# A helical minibinder against a tail fiber assembly protein

A tryptophan set in a loop was the most distinctive residue of this site on the target, a tail fiber assembly protein from Enterobacterales. It shared one end of the site with a methionine and a leucine, while polar groups occupied the middle and glutamates flanked another leucine at the far end.

Target sequence: MQQNIKNFSRGEPVTVEQIELAKHNVLFLFSEDGQDWYESQKLFSADSIKFTYDNDRVIRSISKDVSMLWPENLSVAEVPDTTANRRADIRGEWIFDGNKITPRIYTVEELKKQTEAKKQTLLADAETVIAPLERAVRLEMATEEEIRRLDAWERYSVLLNRTDESTREWPPRPE

Starting binder, 66 residues: MPRRRRRRSRRRRREERKLEKQIKQVTRAFLKLLKSGSPEDNEEIYAQFQNALYKLIKEYLKAIKE

Structure prediction before any mutation:
């Protein structure tokens, strides 16, 4: 049976054994249905891919050894160890829908934030190239090659400013 | 039947000393890994430490319980 144990959080020991463990600095996590994290690890298949996921269902950690996970404020599930499932990573690009690992689908607002962040990074990079070339031109010290390069990078900068989440086609970086 | 109680007490003290040694060893290894590792690895290292403690203390509790 494929395990999907939801919403582990830090909790107080309850049983006599748990209380003794806690005296030796063992911390306890309990799922929303009351399962102890240490004992629930036994429920997972040896051969599966285990992972934690958050409330947005985004995968946060992955291992074939369930004991390598610490699901504080997270859920834990498993999927078969297939080529498709091995594609998943912890970069925030993968979700668990309750059955399958699938690529993350971003909201319009998330896509807008990603596009703006990338735009600002590329504009900053462009400015590092443009600023010295502009100075060379202003001081009448620019070579013919520097003038052509400045033109290319300024065109690039203009196209970058026009990019938004709807177009999402980034202009190629000049040389 | 005081001999039975003394035998259990000696075994318990022996197991306690064993556990103390093992906890010190695991704790030193954990701290070394934290010091030498990157922050991204801390969650995994923490998980390994908690699981190691859990196992050691469970073994100790079994040994003194009989």
């Amino acid at each position: 049976m494929q395990q999907n144990i939801k919403n582990f959080s830090r909790g107080e020991p309850v049983t006599v054994e748990q209380i003794e463990l806690a005296k030796h600095n063992v911390l306890f996590l309990f799922s929303e249905d009351g399962q102890d994290w240490y004992e629930s690890q036994k429920l997972f298949s040896a051969d599966s891919i285990k992972f934690t996921y958050d409330n947005d269902r985004v995968i946060r950690s992955i291992s074939k050894d369930v004991s390598m996970l610490w699901p504080e404020n997270l859920s834990v599930a498993e999927v078969p160890d297939t080529t498709a499932n091995r594609r998943a990573d912890i970069r925030g690009e993968w979700i668990f829908d309750g059955n399958k690992i699938t690529p993350r689908i971003y909201t319009v607002e998330e896509l807008k934030k990603q596009t703006e962040a990338k735009k600002q990074t590329l504009l900053a990079d462009a400015e590092t190239v443009i600023a010295p070339l502009e100075r060379a031109v202003r001081l009448e010290m620019a070579t013919e090659e520097e003038i052509r390069r400045l033109d290319a990078w300024e065109r690039y900068s203009v196209l970058l400013n026009r990019t938004d989440e709807s177009t999402r086609e980034w202009p190629p970086r000049p040389e | 039947m005081p001999r039975r109680r003394r035998r259990r007490s000696r075994r318990r003290r022996r197991e306690e000393r064993k556990l103390e040694k093992q906890i010190k060893q695991v704790t030193r290894a954990f701290l070394k890994l934290l010091k030498s590792g990157s922050p991204e690895d801390n969650e995994e290292i923490y998980a390994q430490f908690q699981n190691a403690l859990y196992k050691l203390i469970k073994e100790y509790l079994k040994a003194i319980k009989e």

The binder lay across this surface by its second helix. All structures and binding effects described here were computed, and none is an experimental finding. Each mutant was made from, and compared with, the best design so far, called the baseline.

## N51L

In the middle of the interface, binder N51 hydrogen-bonded to target Q41 and the backbone of S67. Leucine left computed binding about the same, and N51 stayed. The leucine only grazed target Y38, Q41 and S67, but binder Q48 picked up hydrogen bonds to S67, which may have compensated.

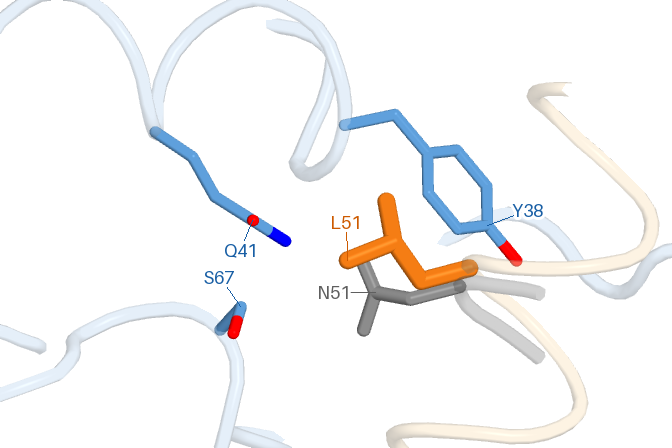
N51L beside target Y38, Q41 and S67, with the old side chain gray, the new one orange and target residues blue. Dashes in these pictures mark polar contacts in a single prediction; the description keeps to bonds found in a majority of the models.

## E44I+K58Y

Binder E44 rested on target M68, while K58 lay against E17 and L21 and formed salt bridges with E17 and E39. The double mutant was predicted to bind far worse and was dropped. It could not be placed reliably on the target, so the contacts offered no explanation.

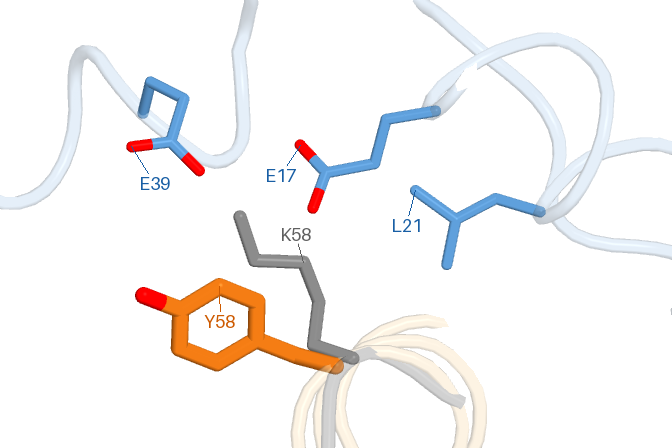
K58Y laid onto the earlier design's pose, near target E17, L21 and E39.

## A47W

The small binder A47 sat against target M68. With tryptophan there, computed binding went down, and alanine stayed. The new ring lay on target L27 and W70, while binder Q50 lost its contact with W70, suggesting that the added bulk disturbed a useful neighbor.

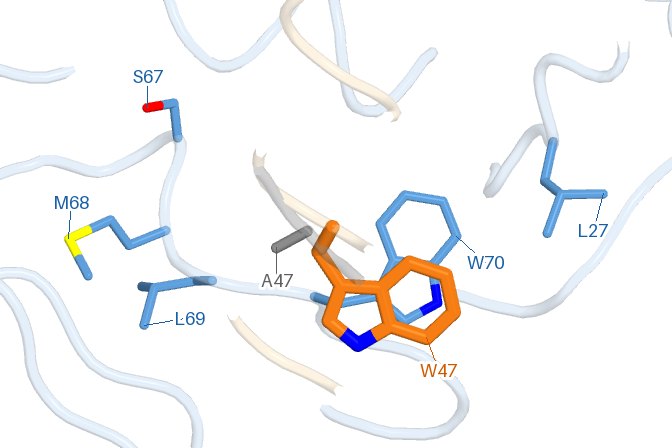
A47W among target L27, S67, M68, L69 and W70.

## E44M

This substitution replaced the binder glutamate that leaned on target M68. Computed binding went up, and the mutant became the baseline. M44 touched the same partner, and a flexible, nonpolar side chain probably suited the target methionine better than a charged one had.

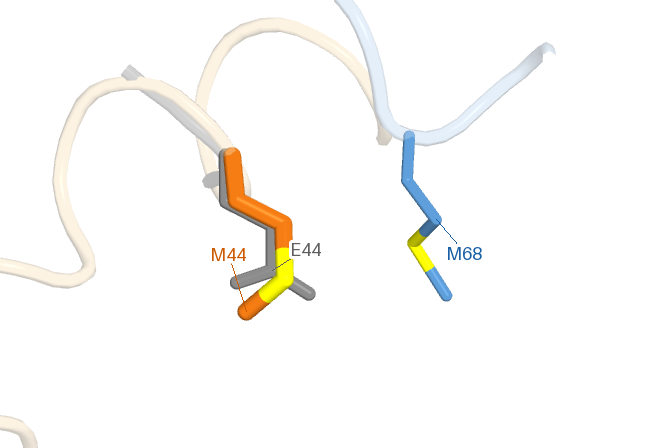
E44M next to target M68.

## Q48Y+N51L

Binder Q48 also touched target M68, and N51 bonded to Q41 and S67. Replacing both sent computed binding sharply down, so neither substitution was kept. Y48 found no lasting partner and L51 rested on S67. Binder A47 gained contact with target L69, but Q50 lost its hydrogen bond to the N25 backbone. Perhaps N51L had been tolerable earlier because Q48 could take over the bonding, although tyrosine may have been harmful in itself.

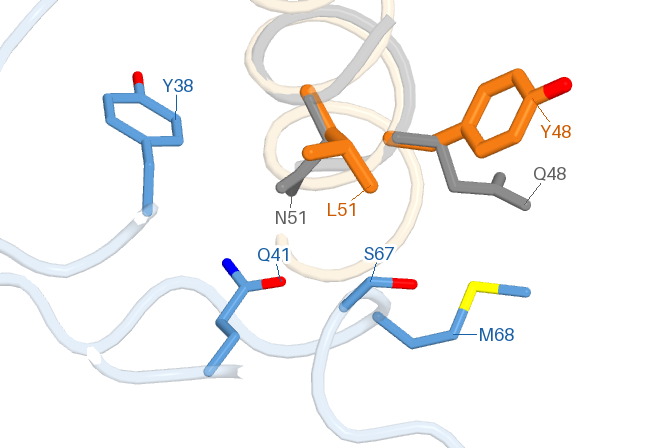
Q48Y+N51L with target Y38, Q41, S67 and M68.

## Y46F+K58M

In the baseline, binder Y46 lay on target L27, and K58 combined its salt bridges with packing against E17 and L21. This mutant was predicted to bind far better, and both substitutions joined E44M in the baseline. F46 contacted target L27 and W70, while M58 kept the packing without the salt bridges. Binder E43 also reached W70, and L53 reached V26. Improved nonpolar packing was a plausible cause, but neither substitution was tried alone, so the credit could not be divided.

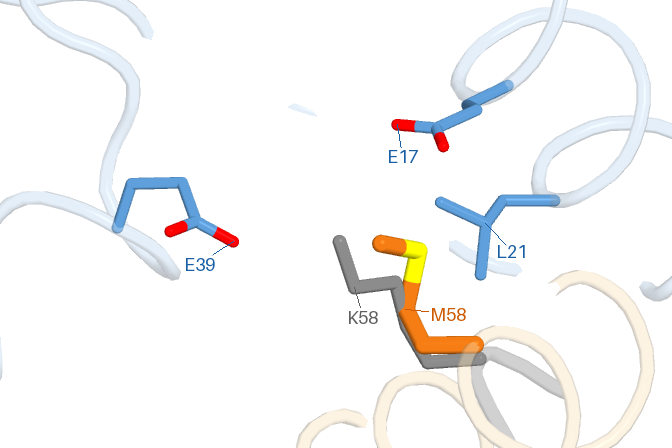
K58M alongside target E17, L21 and E39.

## I23T+Y54L

From the binder's first helix, I23 touched target H24, while binder Y54 lay against L21 and Y38 and hydrogen-bonded to E39. Computed binding fell steeply, and the baseline stood. No dependable arrangement of the complex emerged. Losing the tyrosine's ring and hydroxyl could have been responsible, but so could I23T.

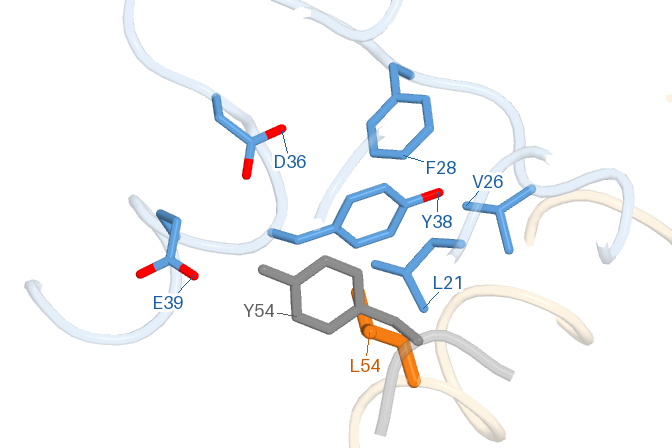
Y54L with surrounding target residues, including L21, Y38 and E39.

## Q48E+Y54F

Here binder Q48, on target M68, became acidic, and Y54 lost the hydroxyl that bonded to target E39. The pair was predicted to bind worse and was discarded. E48 still touched M68 and F54 still met L21 and Y38, but the hydrogen bond was gone, as were the contact of binder E43 with W70 and the packing of Q50 on Y38. The missing bond, a new charge beside methionine, or both may have accounted for the loss.

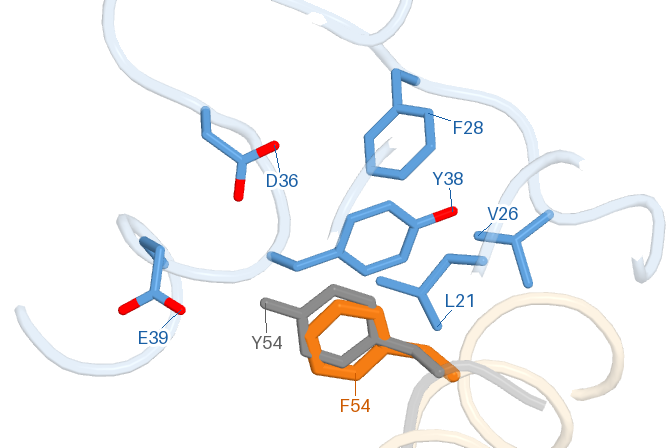
Y54F amid target L21, V26, F28, D36, Y38 and E39.

## F46M+L61R

Binder F46 covered target L27 and W70, and at the opposite end L61 lay along E17 and E20. Computed binding dropped a long way, so both residues stayed. R61 made salt bridges with those glutamates, but M46 held only W70, and binder E43 slipped off that tryptophan. The new charge pairs apparently could not make up for lost packing, though either substitution might have done the damage.

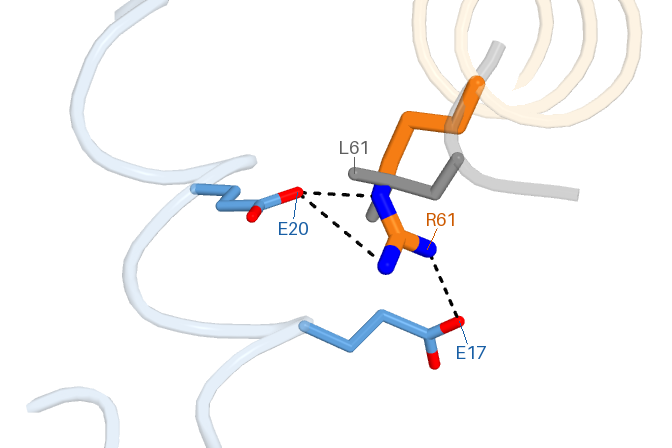
L61R facing target E17 and E20.

## E43S+L56I

Binder E43 touched target W70, whereas L56 had no regular partner on the target. The mutant was predicted to bind about as well as the baseline and was not adopted. S43 only brushed W70 and I56 made no lasting contact, suggesting that the E43 contact contributed little.

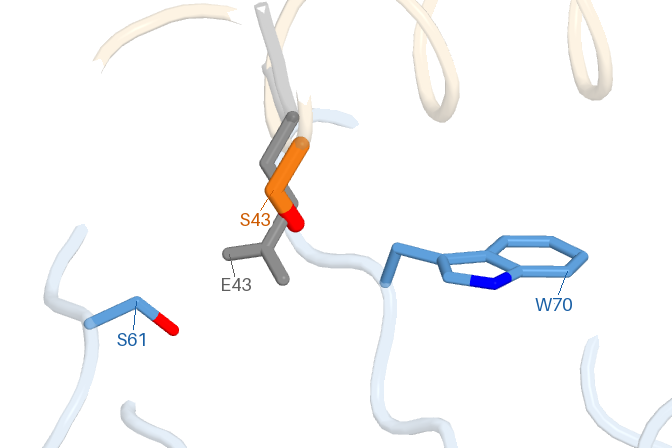
E43S near target S61 and W70.

## N51H+L61Q

These substitutions replaced binder N51, bonded to target Q41 and S67, and L61, which rested on E17 and E20. Far worse binding was predicted, and the pair was dropped. The modelled complex was too uncertain to interpret. Histidine may have fitted the asparagine's place poorly, but its effect could not be separated from that of L61Q.

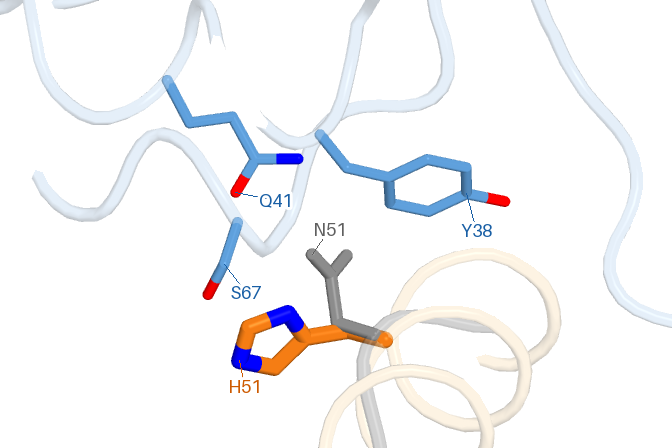
N51H laid onto the earlier design's pose, with target Y38, Q41 and S67.

## L61I

Binder L61, against target E17 and E20, was exchanged for its isomer. Computed binding hardly moved, and leucine was retained. I61 met the same glutamates, although binder N51 no longer packed against S67. Either branched side chain seemed adequate here.

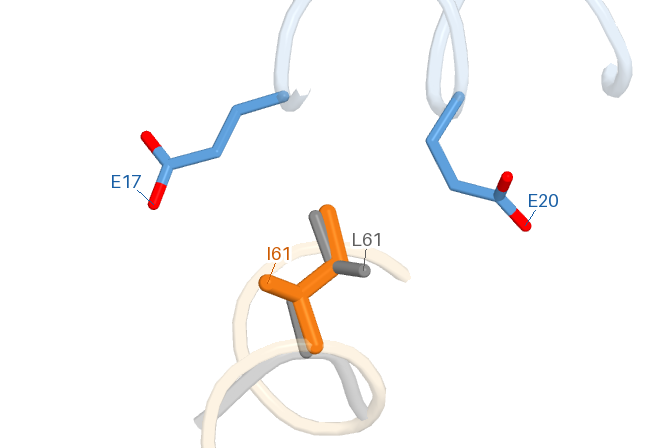
L61I beside target E17 and E20.

## I57V

Binder I57 nestled against target L21 and H24. Shortening it made no clear difference to predicted binding, and the baseline stood. V57 kept both partners and added E20, while binder M58 lost touch with E17, changes that may have balanced out.

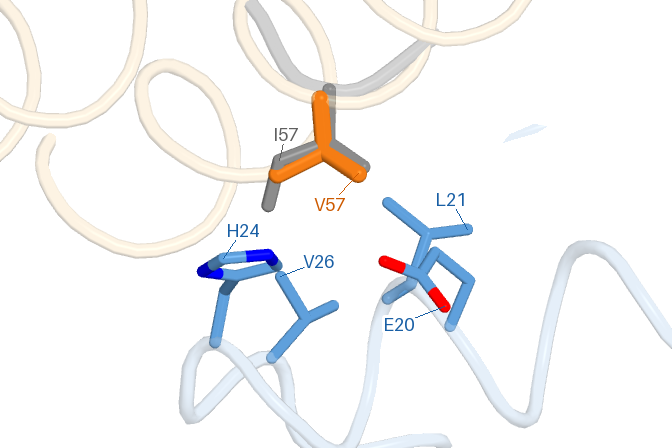
I57V with target E20, L21, H24 and V26.

## L33D+E43A

Binder L33, in the first helix, made no consistent contact with the target, and E43 leaned on W70. Computed binding stayed level, and neither substitution was carried forward. D33 found no partner and A43 scarcely reached W70, again suggesting that a long side chain was unnecessary at position 43.

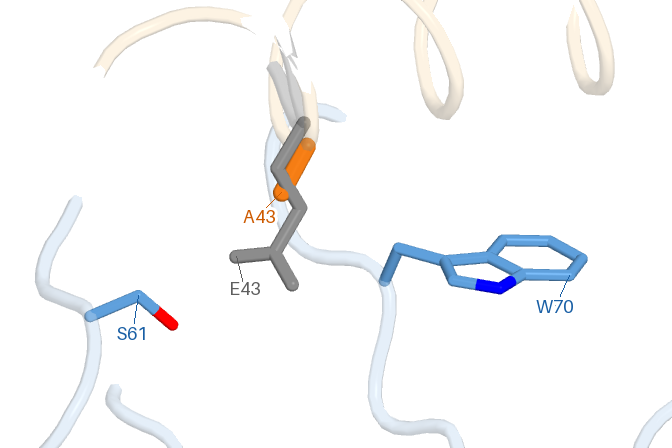
E43A near target S61 and W70.

## P2S

Near the binder's amino terminus, P2 lay away from the target. The serine mutant was predicted to bind much like the baseline and was not kept. S2 was also outside the interface, which probably explained the indifference.

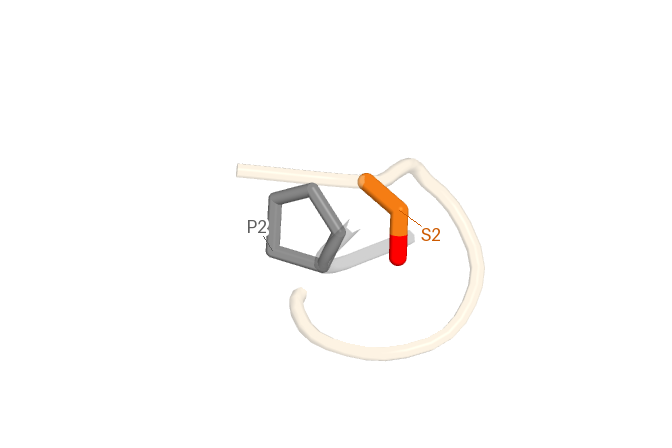
P2S, with no target residue close enough to draw.

## L33D

Binder L33, which had no target partner, was now replaced on its own. Computed binding was essentially unchanged, as was the baseline. The aspartate remained clear of the target, presumably too distant for its charge to matter.

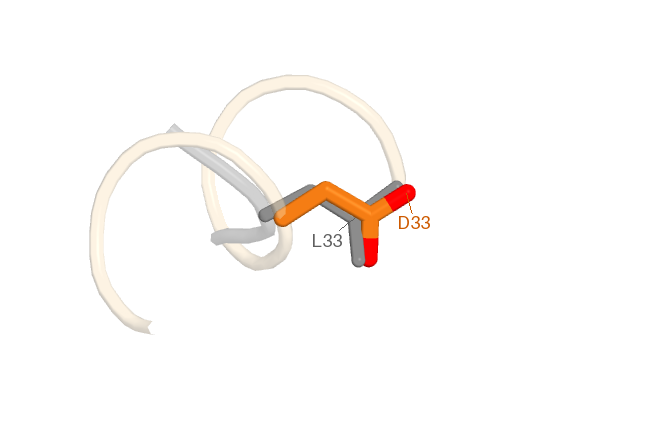
L33D, with no target residue within drawing distance.

## M44R

Binder M44 rested on target M68. Arginine gave about the same computed binding, and methionine stayed. R44 still lay against M68, perhaps through the hydrocarbon part of its side chain. The earlier gain at this position may therefore have come from removing glutamate or providing longer reach, rather than from removing charge as such.

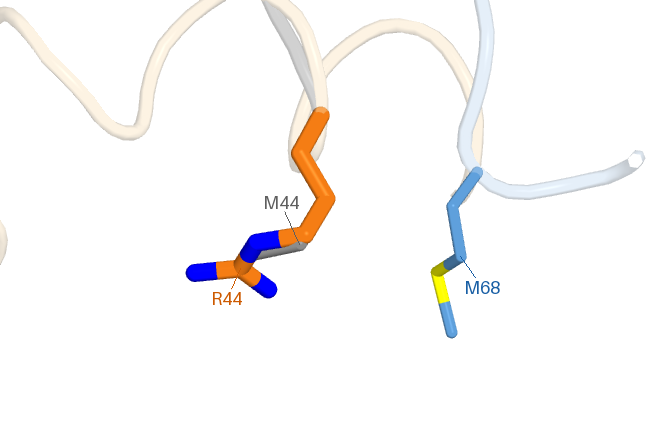
M44R next to target M68.

## E44M+Y46F+K58M

The best design overall carried E44M+Y46F+K58M. It was predicted to bind far better than the starting binder, and its interface was modelled with confidence.

Final sequence: MPRRRRRRSRRRRREERKLEKQIKQVTRAFLKLLKSGSPEDNEMIFAQFQNALYKLIMEYLKAIKE

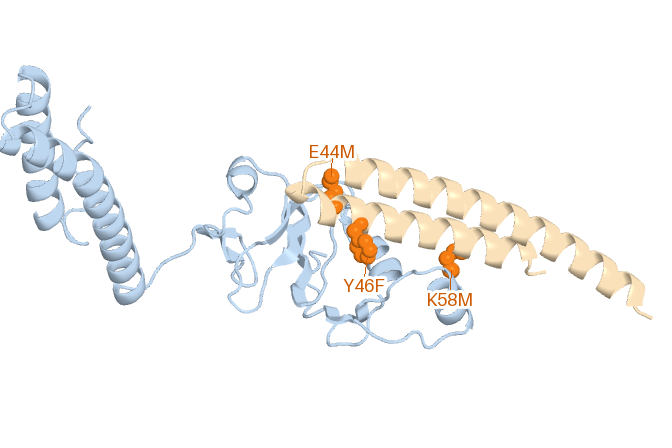
The whole final complex, with the target pale blue, the binder pale orange and the side chains changed by E44M+Y46F+K58M as orange spheres.

## What the predictions favored

The predictions favored a helix with nonpolar packing at both ends and hydrogen bonds between them. At binder position 44, methionine or arginine suited target M68, and glutamate did less well. Phenylalanine at 46, on target L27 and W70, was favored together with methionine at 58, on E17 and L21. Position 47 did better with alanine than with bulky tryptophan. Branched nonpolar residues served at 57, against target L21 and H24, and at 61, against E17 and E20, while binder positions 2, 33, 43 and 56 tolerated the substitutions tried.

In the middle, the favored design kept binder Q50 bonded to target Y38 and the backbones of N25 and L27, although Q50 itself was never varied. It also kept N51 bonded to Q41 and S67, and Y54 packed on L21 and Y38 with its hydroxyl bonded to E39. Double mutants argued against replacing Y54, or Q48 and N51 together. Nor did the predictions favor simply matching the target's glutamates with positive charges: the mutant that added salt bridges while giving up F46 was predicted to bind far worse, and the best design did without them.